Side-chain replacements in a nanobody modelled against a bacterial cytoplasmic protein

The target, a bacterial cytoplasmic protein, has the sequence: MNKIAFFAFKEEPMCFIHVLLNALDAAEKGLEVKVVLEGASTKLIPELFSEKSVLYNLFQKCLEKNLIAGVCKACAQKMGTLEVAKEKGLEILEDMYGHAGMANFIKKGYTIITL

The starting nanobody (VHH) has the sequence: QVQLQESGGGLVQAGGSLRLSCAASGNIVRLGYVGWYRQAPGKERELVASINRNGFASYADSVKGRFTISRDNAKNTVYLQMNSLKPEDTAVYYCAARVYIRDSSGYYTLDPDDYWGQGTQVTVSS

Here is the predicted structure of the unmutated complex.
Amino acid sequence: MNKIAFFAFKEEPMCFIHVLLNALDAAEKGLEVKVVLEGASTKLIPELFSEKSVLYNLFQKCLEKNLIAGVCKACAQKMGTLEVAKEKGLEILEDMYGHAGMANFIKKGYTIITL
Amino acid sequence: QVQLQESGGGLVQAGGSLRLSCAASGNIVRLGYVGWYRQAPGKERELVASINRNGFASYADSVKGRFTISRDNAKNTVYLQMNSLKPEDTAVYYCAARVYIRDSSGYYTLDPDDYWGQGTQVTVSS
Repeated sequence: MNKIAFFAFKEEPMCFIHVLLNALDAAEKGLEVKVVLEGASTKLIPELFSEKSVLYNLFQKCLEKNLIAGVCKACAQKMGTLEVAKEKGLEILEDMYGHAGMANFIKKGYTIITL
Repeated sequence: QVQLQESGGGLVQAGGSLRLSCAASGNIVRLGYVGWYRQAPGKERELVASINRNGFASYADSVKGRFTISRDNAKNTVYLQMNSLKPEDTAVYYCAARVYIRDSSGYYTLDPDDYWGQGTQVTVSS
């Protein structure tokens, strides 16, 4: 089975929704899927847990399927969302000089897709 | 190597209780997210309950109010207390975990892979 890691960089909710949709679709079709929030996408973290957000239901589905690998520590810190991420129990990734690196995923056989 | 070991399964009458344990061992710094899954013959594996590293738990609708997940971080162990068991709870139960490991540079990091136990059979007789 192919392993896919989606690294989401963009803060635009309409771009991010497609990360969630593709992750769910790939998982439903038998792929091993992980999603990493990197860069500006870490700004979205509080919104992802808000029931009023268009992203909420899809993100909850991703959490239920354990698709969210984690969020970049340094990026979330810069965007002011690190404490929310910790409080909500998201994994905090810092293996690349305080950022979430791709190399550990590549070494485990994941195909990296950046969005 | 990281290993997960389930225990506590068995045969029980409807209305009874069982407590499952999932103990992690090997080269691990700590448990992250842990989920209990079950698979009945001819059915897809389904998530039953989960707990994050901060102790927040979530449950499938079919088990809410009957099952309780908890964690003991000192023992790297997660438990599933199953009360008021029904014949439809009959399945092989698996734990799956995300784990933090220490890399060669001395940092601990989240292993990208999920780790799975071998499963424990729960059979609820009518």

The site centres on a target loop running from Gly89 to Leu93, which includes the acidic Glu91. Around it lie helical residues such as Lys86, Glu87, Asn104, Phe105 and Lys108, the strand residues Lys3, Glu32 and Lys34, and the loop residues Asn66, Ala69 and Tyr110. The starting nanobody engages this surface mainly through CDR3, with smaller contributions from CDR1, CDR2 and the framework. Both chains are numbered sequentially, without an antibody numbering scheme. All structures and binding effects here are model predictions, and experiments might show otherwise. Each variant is made from the running best, initially the starting design, and compared with it.

Replacing the binder's Asp113 with Ile, in CDR3, ranks worse. The aspartate forms salt bridges with target Lys3 and Lys108 and a hydrogen bond with target Tyr110, whereas isoleucine only rests against Lys108. Binder Asn52 gains a hydrogen bond to the backbone of target Lys88, but this apparently cannot offset the loss of a carboxylate between the lysines.

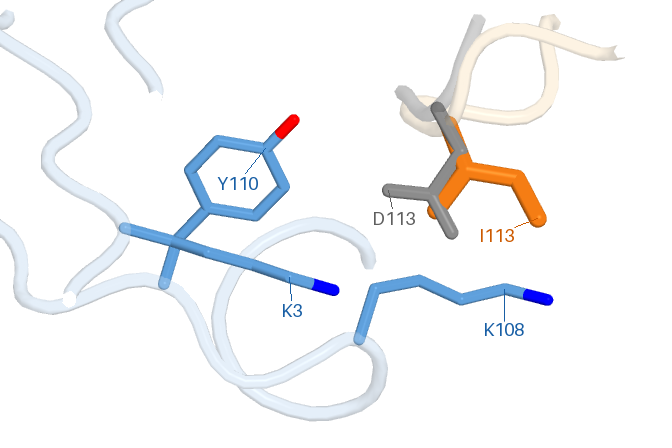
Asp113 to Ile beside target Lys3, Lys108 and Tyr110, with the old side chain gray, the new one orange and target residues blue. Dashes in these pictures mark polar contacts in a single prediction; the text follows the consensus of the predictions, so the two can differ.

A variant combining Tyr33 to Ser in CDR1, Arg53 to Phe in CDR2 and Asp113 to Tyr is strongly disfavored by the calculation. Beforehand, the backbone of Tyr33 bonds to target Glu91, Arg53 grazes target Glu91 and Ile92, and Asp113 pairs with the lysines. The variant cannot be placed reliably, so its contacts are unknown. Losing the aspartate probably contributes, given the isoleucine result.

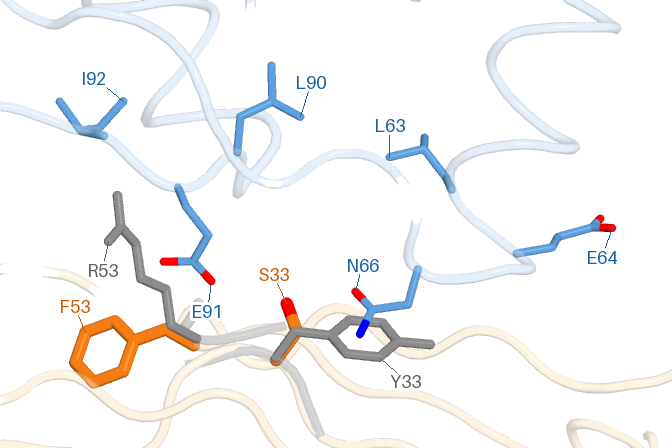
Arg53 to Phe and Tyr33 to Ser, overlaid on the earlier pose near target Glu64, Glu91 and Ile92.

Tyr33 to Asn, together with Asn54 to Glu and Ser58 to Asn in CDR2, scores above the starting design and becomes the running best. Asn33 keeps the backbone hydrogen bond to target Glu91, lies against that residue and adds a bond to the backbone of target Gly89. Glu54 settles against target Lys86, which Asn54 hardly reaches, and Asn58 brushes target Glu87 to Gly89, where serine has no lasting contact. A short amide suits exposed backbone and an acid suits a neighboring lysine, although no single replacement can be credited.

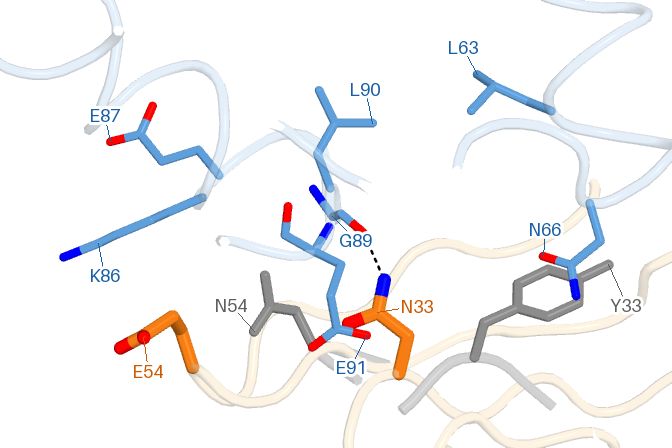
Tyr33 to Asn and Asn54 to Glu beside target Lys86, Gly89 and Glu91.

Gly32 to His in CDR1, Asn58 to Asp and Thr109 to Arg in CDR3 together give a large predicted loss. In the running best, Gly32 lightly contacts target Glu91, Asn58 lies near target Glu87, and Thr109 hydrogen-bonds to target Asn104. No dependable binding geometry emerges for the variant, so crowding by histidine and poorly placed charges remain conjectures.

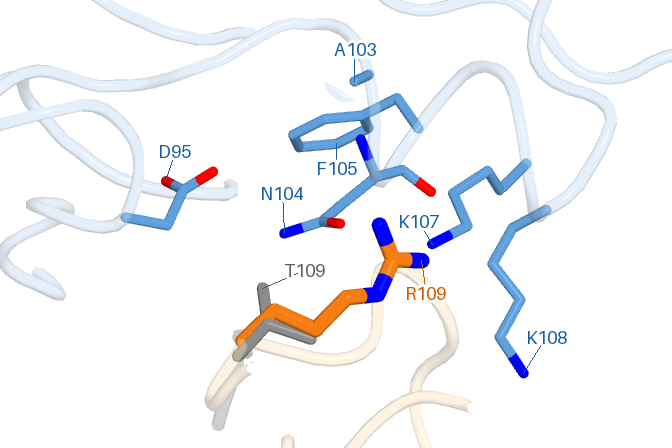
Thr109 to Arg, overlaid on the earlier pose near target Asn104, Lys107 and Lys108.

Asn33 to Ser, with Asp103 to Pro and Ser105 to Arg in CDR3, ranks far worse. Ser33 still hydrogen-bonds to target Glu91 but loses the bond to the Gly89 backbone, while the backbone of binder Pro112 gains one to target Tyr110. Binder positions 103 and 105 make no persistent contact before or after. These modest changes do not explain so large a loss; proline may alter the shape of CDR3.

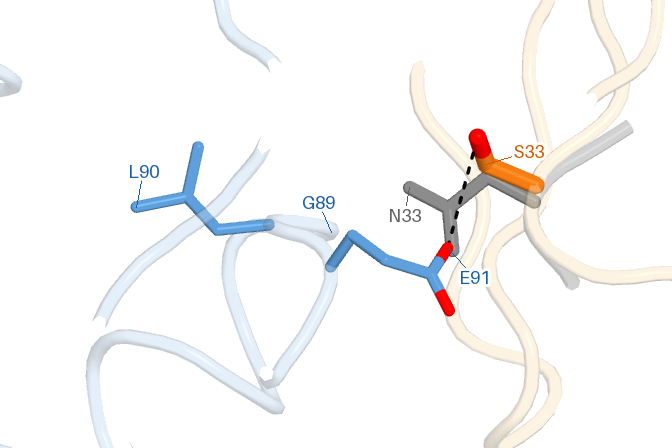
Asn33 to Ser beside target Gly89, Leu90 and Glu91.

Asp113 to Gly, on its own, scores below the running best. The salt bridge to target Lys3, the contact with Lys108 and the hydrogen bond to Tyr110 disappear, and binder Glu54 loses contact with target Lys86. Glycine also removes a negative charge close to target Glu32, so the aspartate's favorable interactions seem to outweigh that repulsion.

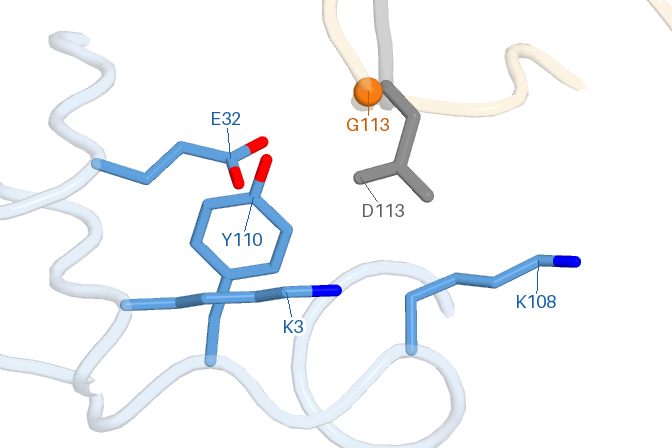
Asp113 to Gly beside target Lys3, Glu32, Lys108 and Tyr110.

The calculation strongly disfavors nothing in isolation when replacements are combined, as are Tyr100 to Asn, Thr109 to Ile and Asp114 to Leu in CDR3, which together rank far worse. Asn100 does not reproduce the tyrosine's hydrogen bond to target Glu91, and Ile109 touches target Asn104 without bonding to it. Leu114 rests on target Asn66, giving up a hydrogen bond there and a salt bridge with target Lys34. Binder Arg98 also loses its bond to the backbone of target Ala69. The accumulated loss of polar interactions is the likely cause.

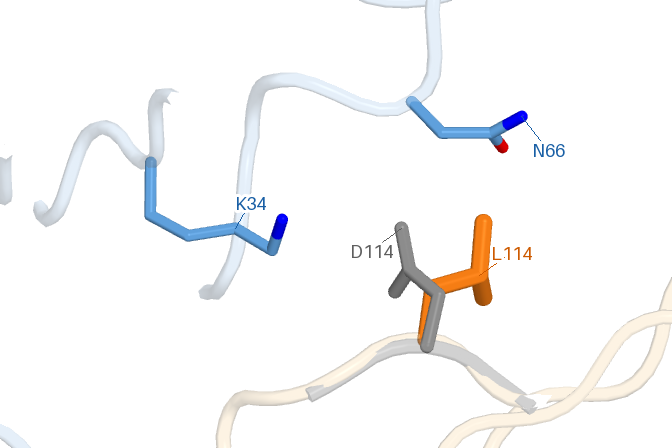
Asp114 to Leu beside target Lys34 and Asn66.

Asn52 to Ser in CDR2, with Thr109 to Val and Asp111 to Glu in CDR3, ranks about level with the running best and is not carried forward. Ser52 stays against target Gly89 but lacks the bond to the Lys86 backbone, and binder Glu54 also parts from that lysine. Val109 loses the hydrogen bond to target Asn104, while Glu111 preserves the salt bridge to target Lys108. The lost bonds appear dispensable in this combination.

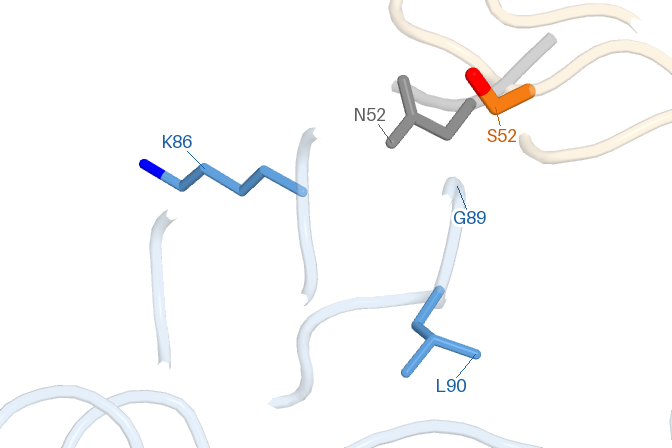
Asn52 to Ser beside target Lys86, Gly89 and Leu90.

Asn58 to His with Ser105 to Asp leaves the ranking essentially unchanged, and the running best stands. Where asparagine only skims the target, histidine bonds to the Glu87 backbone and lies against Lys88. Binder position 105 still has no stable partner. Additional contacts therefore need not produce a predicted gain.

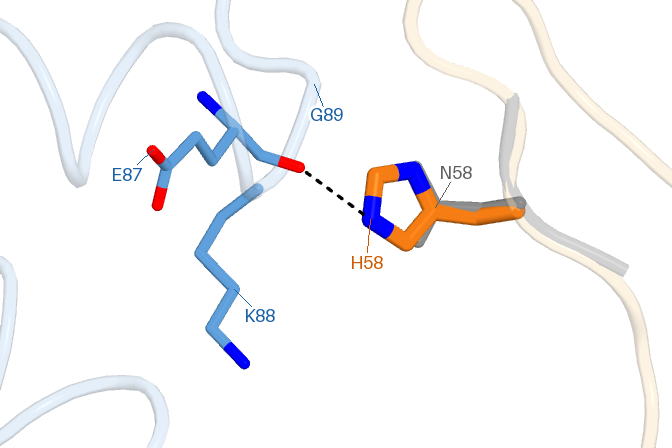
Asn58 to His beside target Glu87, Lys88 and Gly89.

Gly32 to Asn paired with Asp114 to Ala scores far below the running best, and the variant has no trustworthy pose. Alanine cannot supply the aspartate's salt bridge to target Lys34 or its hydrogen bond to Asn66, while asparagine adds bulk where glycine just meets target Glu91. Either change could be responsible.

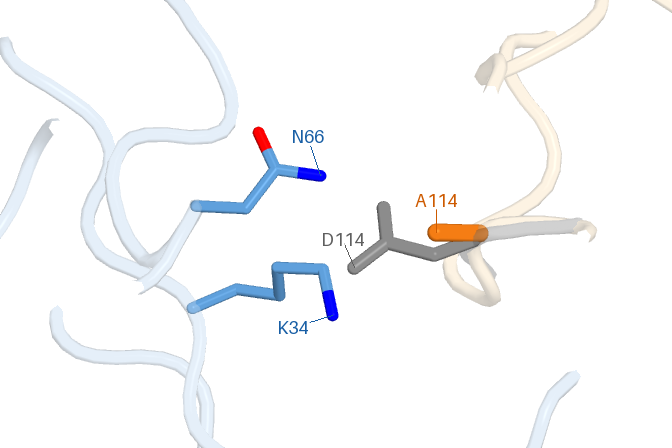
Asp114 to Ala, overlaid on the earlier pose near target Lys34 and Asn66.

Glu54 to Asp and Phe56 to Tyr in CDR2, with Asp113 to Tyr, bring a large predicted loss. Asp54 keeps the contact with target Lys86, and Tyr56 still covers target Lys86 and Glu87 while adding a hydrogen bond to Glu83. Tyr113, however, loses the interactions with target Lys3, Lys108 and Tyr110 and only grazes Glu32. Together with the single replacements there, this makes position 113 the likeliest source of the loss.

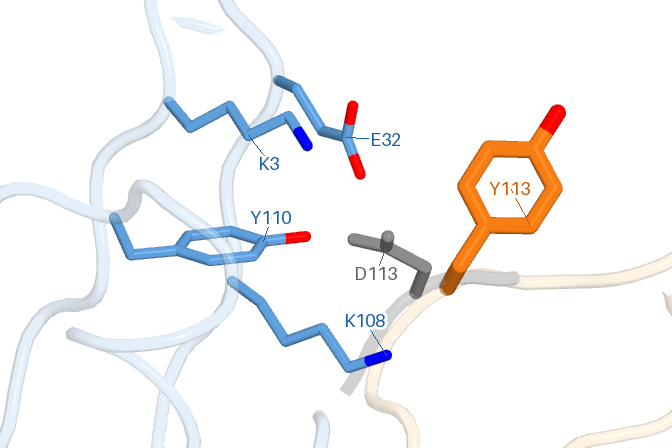
Asp113 to Tyr beside target Lys3, Glu32, Lys108 and Tyr110.

Tyr107 to Arg and Leu110 to Arg, both in the binder's CDR3, are favored by the calculation and enter the running best. Position 107 has no sustained target contact in either form. Arg110 lies along target Glu91 and Leu93 as leucine does, and adds a salt bridge with Glu91 and a hydrogen bond to the backbone of target Ala69. Binder Arg98 also pairs with Glu91. These contacts suggest that position 110 drives the gain, though the variant does not isolate it.

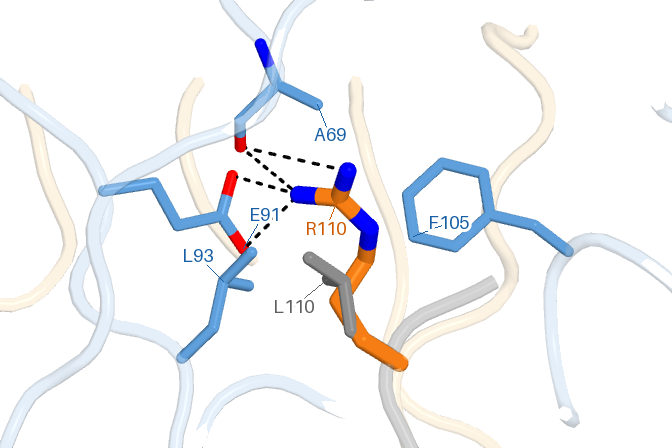
Leu110 to Arg beside target Ala69, Glu91, Leu93 and Phe105.

A variant carrying Phe56 to Tyr, Arg110 to Asn and Asp113 to Val ranks far worse. Its placement is too uncertain to assign contacts. Asparagine lacks the charge with which Arg110 engages target Glu91, and valine cannot pair with target Lys3 or Lys108, so both plausibly contribute. The effect of Tyr56, replacing a ring that rests on target Lys86 and Glu87, cannot be separated.

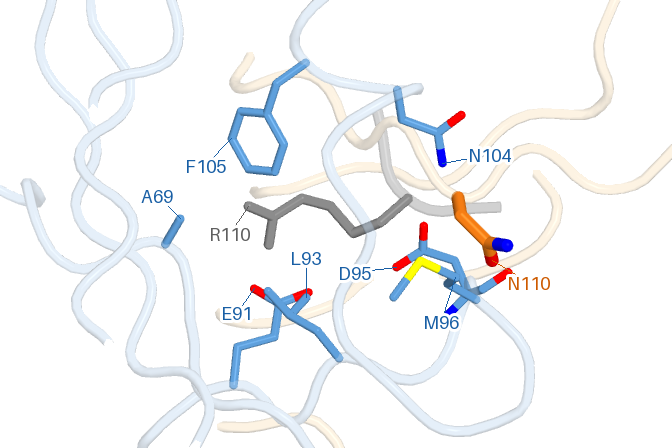
Arg110 to Asn, overlaid on the earlier pose near target Ala69, Glu91, Leu93 and Phe105.

Tyr100 to Asn with Pro112 to Val, in CDR3, is heavily disfavored, again without a reliable pose. In the running best, Tyr100 hydrogen-bonds to target Glu91 and Pro112 nestles among target Asn104, Phe105, Lys108 and Tyr110. Asparagine is probably too short to keep the bond, and valine lacks the ring that both fits this niche and restrains the loop.

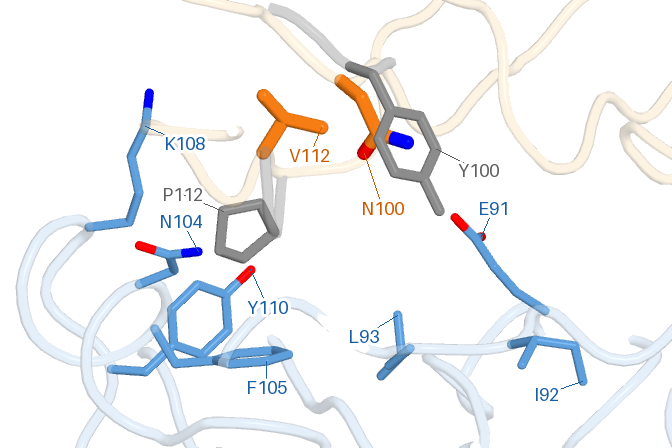
Pro112 to Val and Tyr100 to Asn, overlaid on the earlier pose near target Glu91, Phe105, Lys108 and Tyr110.

The binder replacement Arg110 to Phe, alone, gives a predicted gain and becomes the running best. Phenylalanine gives up the salt bridge to target Glu91 and the bond to Ala69, but stays against Glu91 and Leu93, reaches target Phe105 and bonds through its own backbone to target Asn104. Binder Asp111 now rests against target Lys108. Binder Arg98 loses hydrogen bonds to target Asn66 and Ala69 and approaches the like-charged Lys34. Aromatic contact with Leu93 and Phe105 plausibly outweighs these costs.

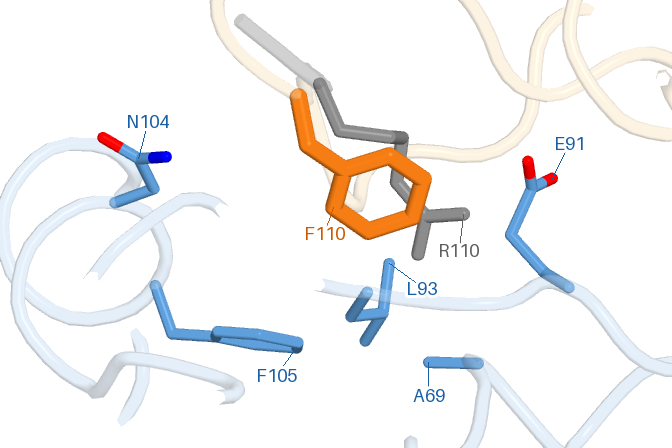
Arg110 to Phe beside target Ala69, Glu91, Leu93, Asn104 and Phe105.

This variant is the best overall, ranking far better than the start, with a confidently predicted interface. It carries Tyr33 to Asn, Asn54 to Glu, Ser58 to Asn, Tyr107 to Arg and Leu110 to Phe, and its sequence is: QVQLQESGGGLVQAGGSLRLSCAASGNIVRLGNVGWYRQAPGKERELVASINREGFANYADSVKGRFTISRDNAKNTVYLQMNSLKPEDTAVYYCAARVYIRDSSGRYTFDPDDYWGQGTQVTVSS

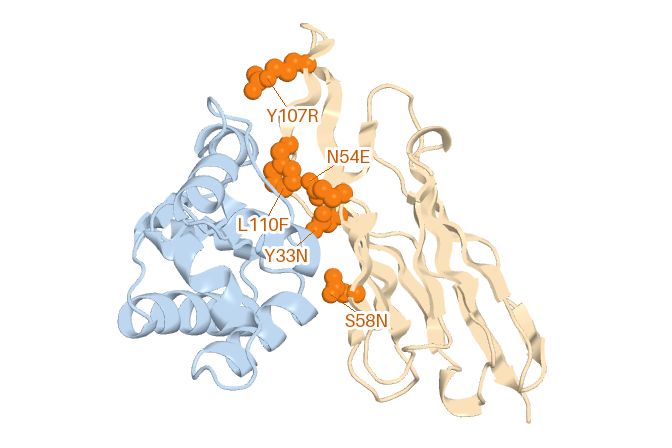
The whole final complex, with the target pale blue, the binder pale orange and side chains that differ from the start as orange spheres.

The predictions favor a binder whose CDR3 combines hydrophobic contact with acids facing the target's lysines. At binder position 110 they prefer a large side chain over target Glu91 and Leu93, with phenylalanine, which also reaches Phe105, the best tried. Asp113 is the best-supported requirement, pairing with target Lys3 and Lys108. An acid at 111, either Asp or Glu, meets Lys108. Binder Tyr100, Pro112 and Asp114 also appear important, although they change only alongside other replacements. Outside CDR3, the favored combination places Asn33 against the target's Gly89 to Glu91 loop, Glu54 and an aromatic residue at 56 beside Lys86, and Asn58 near Lys88.

The predictions argue against replacing Asp113 with a neutral residue and, less certainly, against removing the acid at 114, shortening Tyr100, replacing Pro112 or enlarging Gly32. Binder positions 52, 58 and 109 tolerate some replacements, but every variant that strips a carboxylate from the target's lysines at position 113 or 114 ranks worse.